The target is a probable nicotinate-nucleotide adenylyltransferase from Paracoccus: MIAKTPLVLPGMRIGLLGGSFDPAHEGHVHITENALCRFGLDRVWWLVSPGNPLKTQGPAPIDARIDKARQLMRHPKVDITDIEAQLGTRLTVDTIAALQRQCPGVHFVWLMGSDNLVQFDRWDRWNEIAQRVPLGVLARPGSRLAARRSRTARILRRWRLPEANARLLPVMNTPAWVLANLPMSHLSSTLIRLGRSPQTEETG

The starting design is a 79-residue helical minibinder: MSYEDLSPEERDRLFEEELERNFREREELFRAAAEALGRGEGAFEEFLAEASPKNREILEAFVEEGVSPADMLELTRRR

Predicted structure:
């Protein structure tokens, strides 16, 4: 399977943010803007998931979710994509592998929030994900301790770059990861208290 | 015995062994780069020219960010 990707060239540093985006919200924007700066990324691609066919209460149609995401996220370095739907992939590891095959010479970084890191070792073939792509983790103050204590963080502790060196992350040999502080935004903290962050883990 | 026949504990152990091999390879890269730099800028440039494209890219990114190979080796070992 080949996906129609945004414009991409060898040597580019591209962050990947997966999720249902149902709907996209300011928390996604906040993480994305911080990731662009902290990890020295040329672009961020939002990978809007096709949904889980086994759930009776699935997300809104993908076209509607993408339309709303594009209305919200207008940053010139961000692309809203249906790449996973085009590839027919369901597992994050398979999406990453396919993108790496299709885009040789591109430096992908998998982006996640700290809540995602806490659950990351429960993702299908999570160790293979960590060996394929560097992990850029953005942690809110309320979730930083849990992220540092996660099983993934303990197993990969020797492959963590200091936050001061986060701009090196995209070009590192894997495994490699950074835990960067994400400043609290008023909207992001509100959405998190309403329980919206856990929904992105379920796509993996 | 294939990977999918392994227990979760066996899968974890194999992953940790792979990680340990990877760590030693990373240390060796930075050690060799630091030794070359210690012999002088010319020796370091020769080291870069002979390195794999990926390793050259990594080391060049370090230089662009002002982080020497010796500094990265030290940071790796502090973990």
């Amino acid at each position: 399977m080949i996906a129609k990707t945004p414009l991409v060239l060898p040597g580019m540093r591209i962050g990947l943010l997966g999720g249902s985006f149902d709907p996209a919200h300011e928390g996604h924007v906040h993480i994305t803007e911080n990731a662009l700066c902290r990890f020295g990324l040329d672009r961020v691609w939002w990978l809007v998931s096709p949904g889980n066919p086994l759930k009776t209460q699935g997300p809104a149609p993908i076209d509607a979710r993408i339309d709303k995401a594009r209305q919200l996220m207008r940053h010139p370095k961000v692309d809203i994509t249906d790449i996973e739907a085009q590839l027919g992939t369901r597992l994050t590891v398979d999406t990453i592998a396919a993108l790496q095959r299709q885009c040789p010479g591109v430096h992908f970084v998998w982006l996640m929030g700290s809540d995602n890191l806490v659950q990351f070792d429960r993702w299908d073939r999570w160790n293979e994900i960590a060996q394929r792509v560097p992990l850029g983790v953005l942690a809110r103050p309320g979730s930083r301790l849990a992220a540092r204590r996660s099983r993934t963080a303990r197993i990969l502790r020797r492959w963590r770059l200091p936050e001061a060196n986060a701009r090196l992350l995209p070009v590192m040999n894997t495994p490699a990861w950074v835990l960067a502080n994400l400043p609290m935004s008023h909207l992001s903290s509100t959405l998190i208290r309403l329980g919206r962050s856990p929904q992105t883990e379920e796509t993996g | 015995m294939s990977y999918e026949d392994l227990s979760p504990e066996e899968r974890d152990r194999l992953f940790e062994e792979e990680l340990e091999r990877n760590f030693r390879e990373r240390e060796e890269l930075f050690r060799a780069a630091a030794e070359a730099l210690g012999r002088g800028e010319g020796a370091f440039e020769e080291f870069l020219a002979e390195a794999s494209p990926k390793n050259r890219e990594i080391l060049e990114a370090f230089v662009e960010e002002g982080v020497s190979p010796a500094d990265m080796l030290e940071l790796t070992r502090r973990r």

Binder helix 1 lays Phe15, Leu19 and Phe23 along a largely hydrophobic target surface that includes Trp126, Ile155, Leu156 and Trp159. Helix 3 meets target His107, Leu168 and the loop carrying Met172 and Asn173, while helix 4 and the tail lie by target Arg158, Arg160 and Pro162. All structures and binding outcomes here come from computation, not experiment. Each round edits the reference, meaning the best design so far.

Round 1 tries R79W at the binder's tail, and predicted binding is about unchanged. Arginine rests against target Arg158 and hydrogen-bonds to the Arg160 backbone. Tryptophan gives up that bond but lies against Arg157, Arg158 and Arg160, so the added packing may offset the loss. The starting design remains the reference.

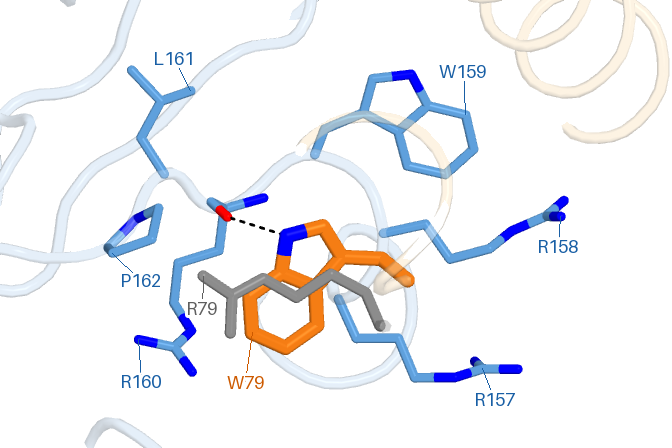
R79W beside target residues Arg157 to Pro162, with the old side chain gray, the new one orange and the target blue. Throughout, dashed lines are the polar contacts of just the one model drawn; a bond that most other predictions lack is treated as absent in the text.

Round 2 places N55E in helix 3, which is expected to hurt. Asparagine only grazes target Asn173, and glutamate finds no lasting partner. Binder Glu57 also stops packing against target His107, suggesting that the new charge disturbs how the helix sits. Asn55 stays.

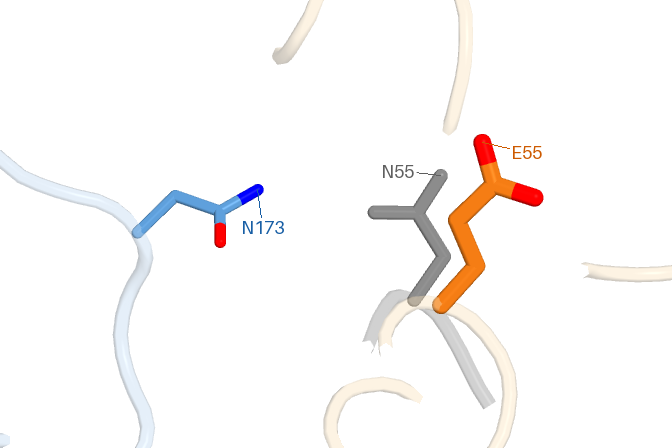
N55E beside target Asn173.

Round 3 combines A61N, F62S and E65K in helix 3, and the set is predicted to be tolerated, without a gain. Asn61 loses alanine's faint contacts, and Ser62 loses the ring's packing against target Leu168 and Met172. Lys65 trades a salt bridge with target Arg167 for contacts with Gly105 and His107. The binder shifts, gaining contacts at target Arg154 and Ile155 while losing some at Asn127 and Gln131. These changes may cancel, and the reference stands.

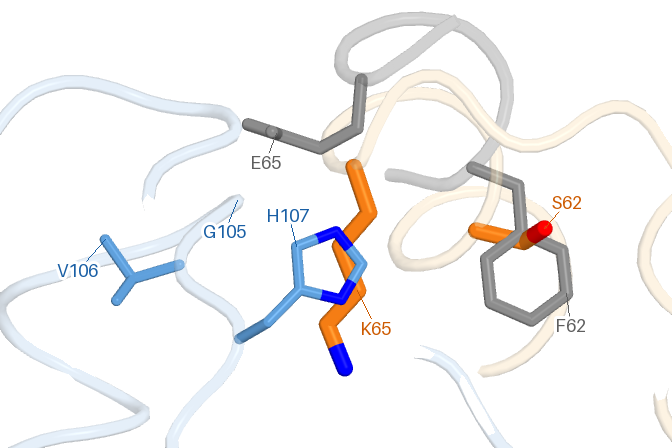
E65K and F62S with target Gly105, Val106 and His107, the old binder laid onto the new pose.

Round 4 makes R26Q, E50R and E65N, and predicted binding is weaker. In helix 1, Arg26 leans on target Trp159 and hydrogen-bonds to the backbone of Asn173 and Pro175, whereas the shorter glutamine hardly reaches the loop. Asn65 keeps target Leu168 but loses the Arg167 salt bridge. Position 50, in helix 2, has no steady contact either way. The cost cannot be assigned to one replacement, and none is kept.

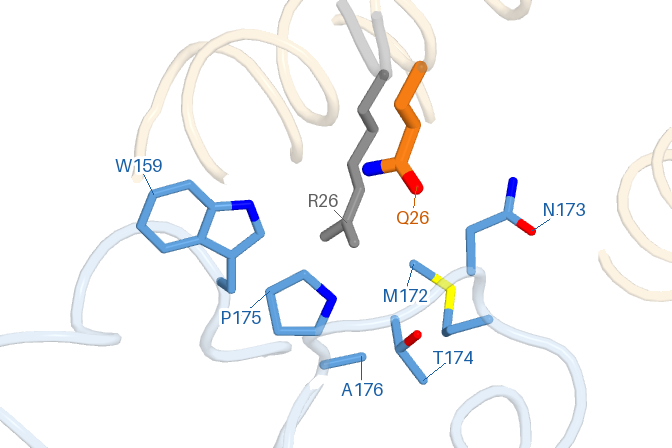
R26Q with target Trp159 and Met172 to Ala176.

Round 5 introduces M72V in helix 4, which is predicted to destabilize the complex. Neither side chain touches the target consistently, so the contacts do not explain this. Valine's branching near the backbone generally suits helices poorly, which may contribute. Methionine stays.

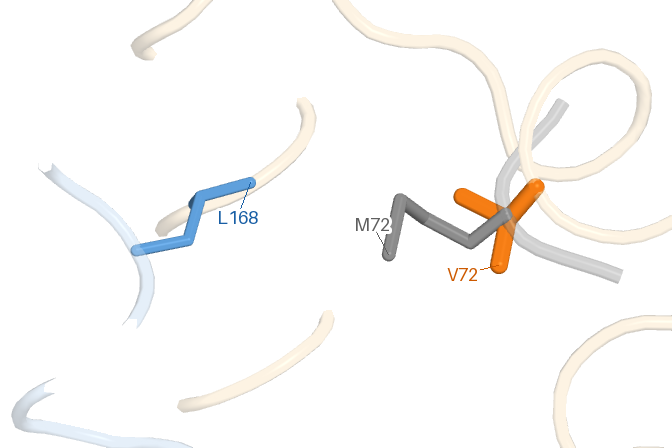
M72V with target Leu168.

Round 6 puts I58E in helix 3, and predicted binding is stronger. Isoleucine simply rests on target Asn173. Glutamate packs against both Met172 and Asn173 and hydrogen-bonds to the latter's backbone and side chain, while binder Asn55 gains its own bond to Asn173. Loops often leave polar groups free, and glutamate seems to satisfy these while still offering a carbon stem for packing. This design becomes the reference.

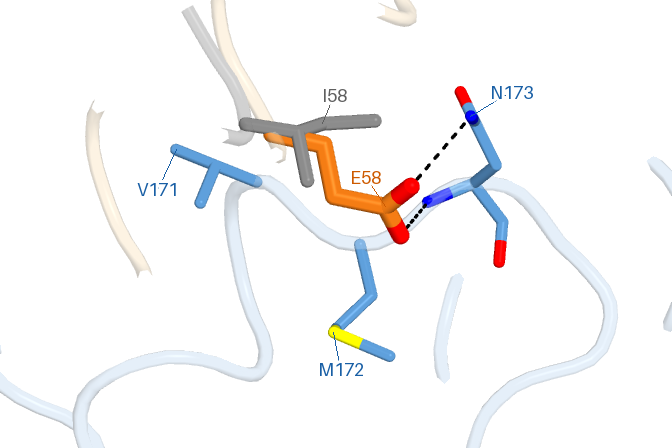
I58E with target Val171, Met172 and Asn173.

Round 7 brings Y3E, R26K and E58F, together predicted to be very damaging. Phe58 still lies against target Met172 and Asn173, but its ring cannot make glutamate's hydrogen bonds. Lys26 holds the Asn173 backbone and loses Pro175, while Glu3, in the binder's opening loop, loses tyrosine's bond to target Asn127. The missing hydrogen bonds are a plausible cause, though their shares are unknown. The set is dropped.

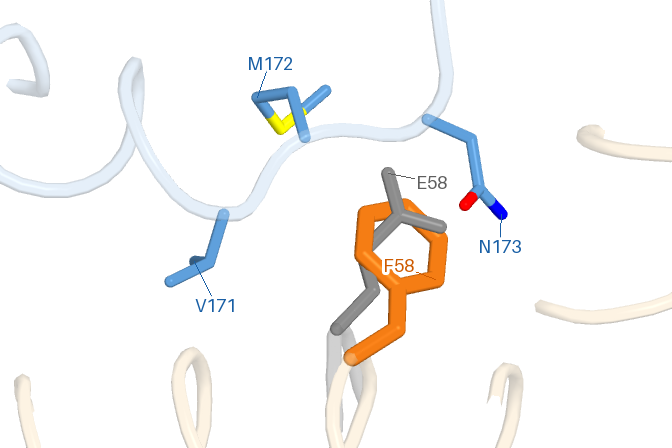
E58F with target Val171, Met172 and Asn173.

With K54M, A61D and R79V, the design in round 8 is far less likely to bind, by the model. In the reference, Lys54 brushes target Asn173, Ala61 brushes Leu168 and Val171, and Arg79 engages Arg157, Arg158 and Arg160. The variant cannot be placed reliably, so its contacts are unknown. Aspartate's charge beside hydrophobic residues is one possible problem. The reference is unchanged.

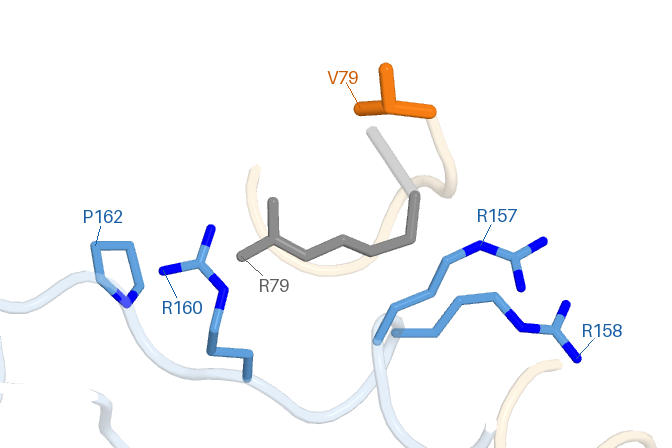
R79V with target Arg157, Arg158, Arg160 and Pro162, the variant laid onto the earlier design's pose.

Round 9 tests F15M, E20D and E57D, and predicted binding is much weaker. Met15 retains target Trp126, Asn127 and Ile155 but loses Gln131 and Leu156, which the broad ring also covers. Asp20 preserves the salt bridge to target Arg158, whereas Asp57 loses the hydrogen bond to His107. Reduced coverage and shorter reach may both matter, and nothing carries forward.

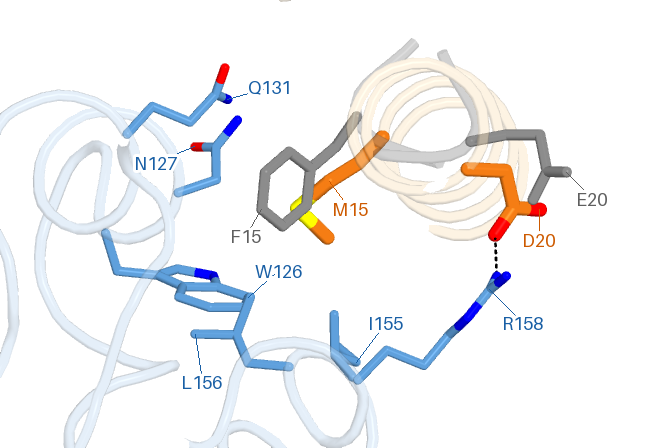
F15M and E20D with target Trp126, Asn127, Gln131, Ile155, Leu156 and Arg158.

Round 10 joins L19Y, F23M and E57K, a combination expected to hurt badly. In the reference, Leu19 sits against target Leu156 and Trp159, Phe23 against Arg158 and Trp159, and Glu57 bonds to His107. No dependable arrangement emerges for the variant. Crowding by tyrosine, loss of the ring at 23 and charge reversal at 57 are all candidate causes. The set is discarded.

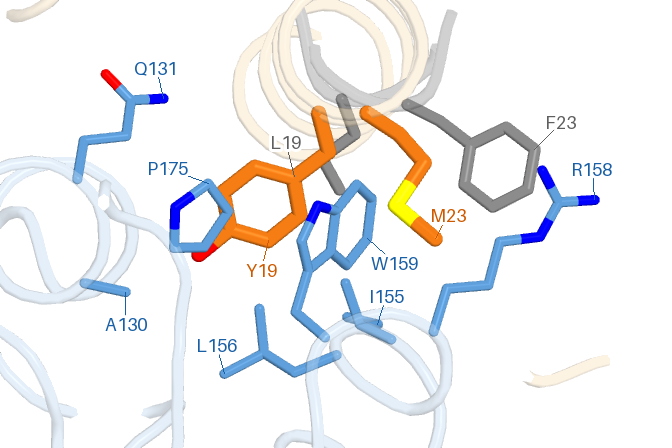
L19Y and F23M with target residues including Leu156, Arg158, Trp159 and Pro175.

Round 11 makes E65Y alone, which is predicted to be tolerated but brings no advantage. In the current reference, Glu65 only packs against target Leu168, and tyrosine does the same. The reference keeps glutamate.

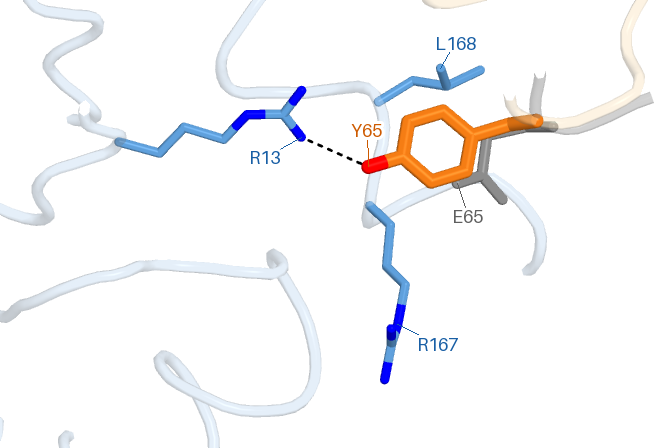
E65Y with target Arg13, Arg167 and Leu168.

Round 12 combines E65Y with M72F and L75Y in helix 4, and the set is predicted to stabilize the complex. Tyr65 now hydrogen-bonds to target Arg13 and lies against Arg167 as well as Leu168. Phe72 reaches target Met172, where its predecessor has no steady contact. Tyr75 keeps leucine's packing on target Pro162 and adds a bond to the Arg160 backbone. Elsewhere, binder Asn22 changes partners and Arg26 loses its bond to target Asn173. Since E65Y alone is neutral, the gain probably needs one or both helix 4 replacements, perhaps working with it. All three enter the reference.

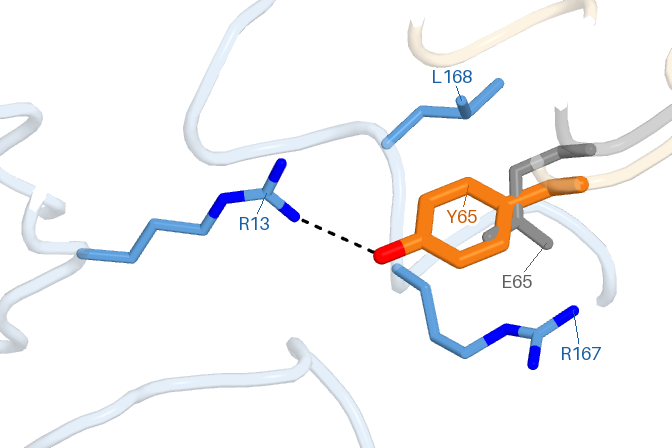
E65Y in the combined variant, beside target Arg13, Arg167 and Leu168.

Round 13 tries Y3E by itself, and predicted binding holds about level. Glutamate only skims target Asn127, losing tyrosine's hydrogen bond, while binder Asn22 moves its bonding from target Gln131 to Trp159 and the Thr174 backbone. The Asn127 bond thus looks dispensable, which points toward the other replacements in round 7, although the reference differs. Tyr3 stays.

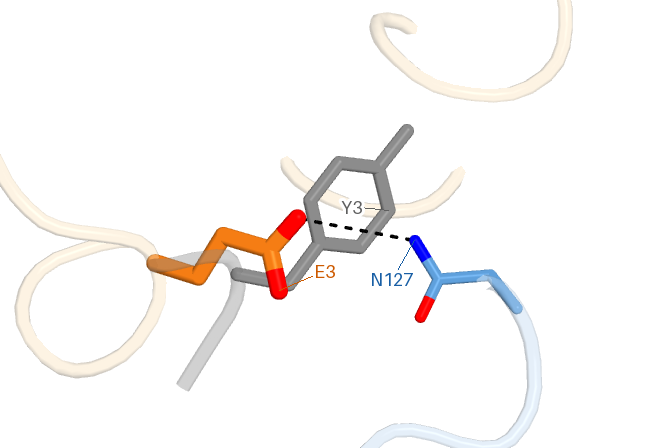
Y3E with target Asn127, the old binder laid onto the new pose.

Round 14 makes Y3L, which is predicted to be severely damaging. Leucine has no lasting target contact, and the binder docks differently. The lost Asn127 bond cannot alone explain this, because glutamate loses it too. Perhaps a purely hydrophobic side chain here favors another arrangement. It is not kept.

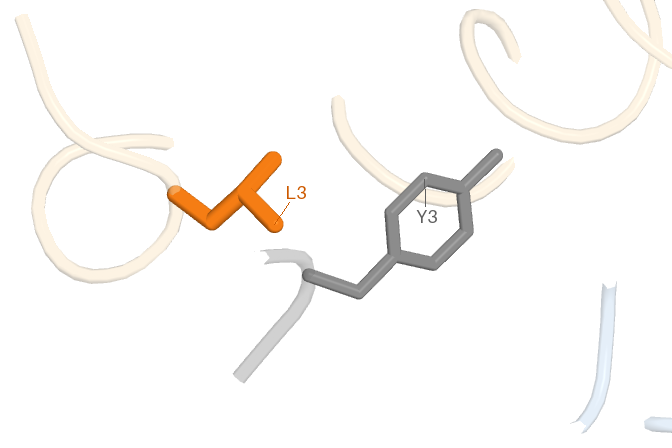
Y3L with the old binder laid onto the new pose and no target residue near enough to draw.

Round 15 applies F15L, L29V and Y65W, and predicted binding is far weaker. Leu15 loses target Gln131 and Leu156, as methionine does there. Val29, in helix 1, loses a light touch on target Asn173. Trp65 leaves target Arg13, Arg167 and Leu168 for target Pro10. The whole binder sits differently, and no single replacement can be blamed. The reference stands.

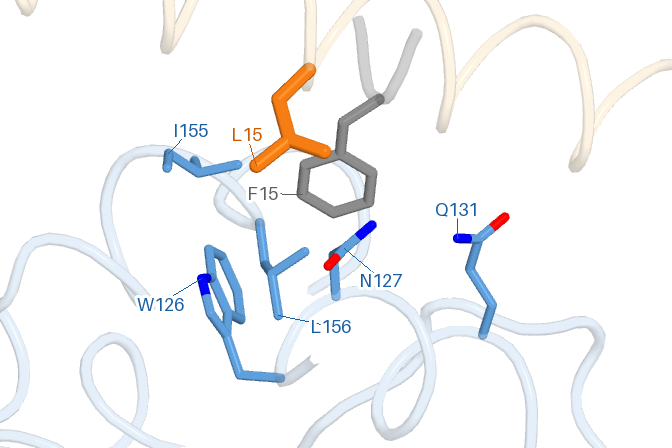
F15L with target Trp126, Asn127, Gln131, Ile155 and Leu156.

The best design is that of round 12, carrying I58E, E65Y, M72F and L75Y. Its interface is confidently modelled, and its predicted binding is far stronger than that of the start. Its sequence is: MSYEDLSPEERDRLFEEELERNFREREELFRAAAEALGRGEGAFEEFLAEASPKNREELEAFVEYGVSPADFLEYTRRR

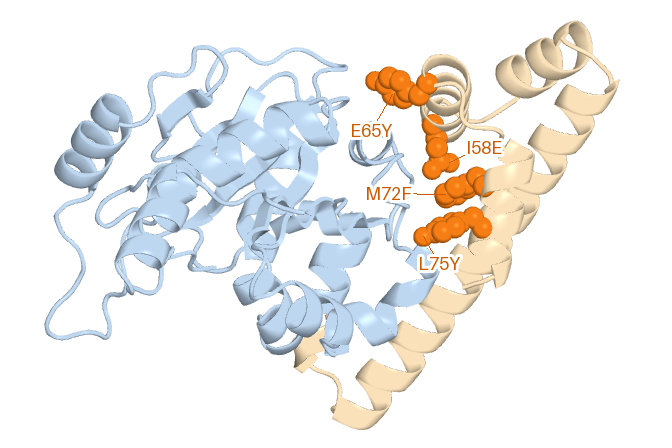
The final complex, with the target pale blue, the binder pale orange and side chains that differ from the start as orange spheres.

Against this target, the predictions favor a hydrophobic face on binder helix 1, with Phe15, Leu19 and Phe23 covering the surface from target Trp126 to Trp159. At the target loop around Asn173 they favor hydrogen-bonding side chains, most clearly binder Glu58, alongside Asn55 and probably the long Arg26. They also favor Tyr65, Phe72 and Tyr75 as a group, whose rings extend the packing while the tyrosines add hydrogen bonds.

There is some freedom at the binder's ends, where Glu3 and Trp79 are each predicted to be tolerated, but the predictions disfavor Leu3, Glu55 and Val72. With less certainty, because these replacements come in groups, they also argue against removing the ring at 15, reshaping 19 and 23, shortening 26 or 57, and putting phenylalanine at 58.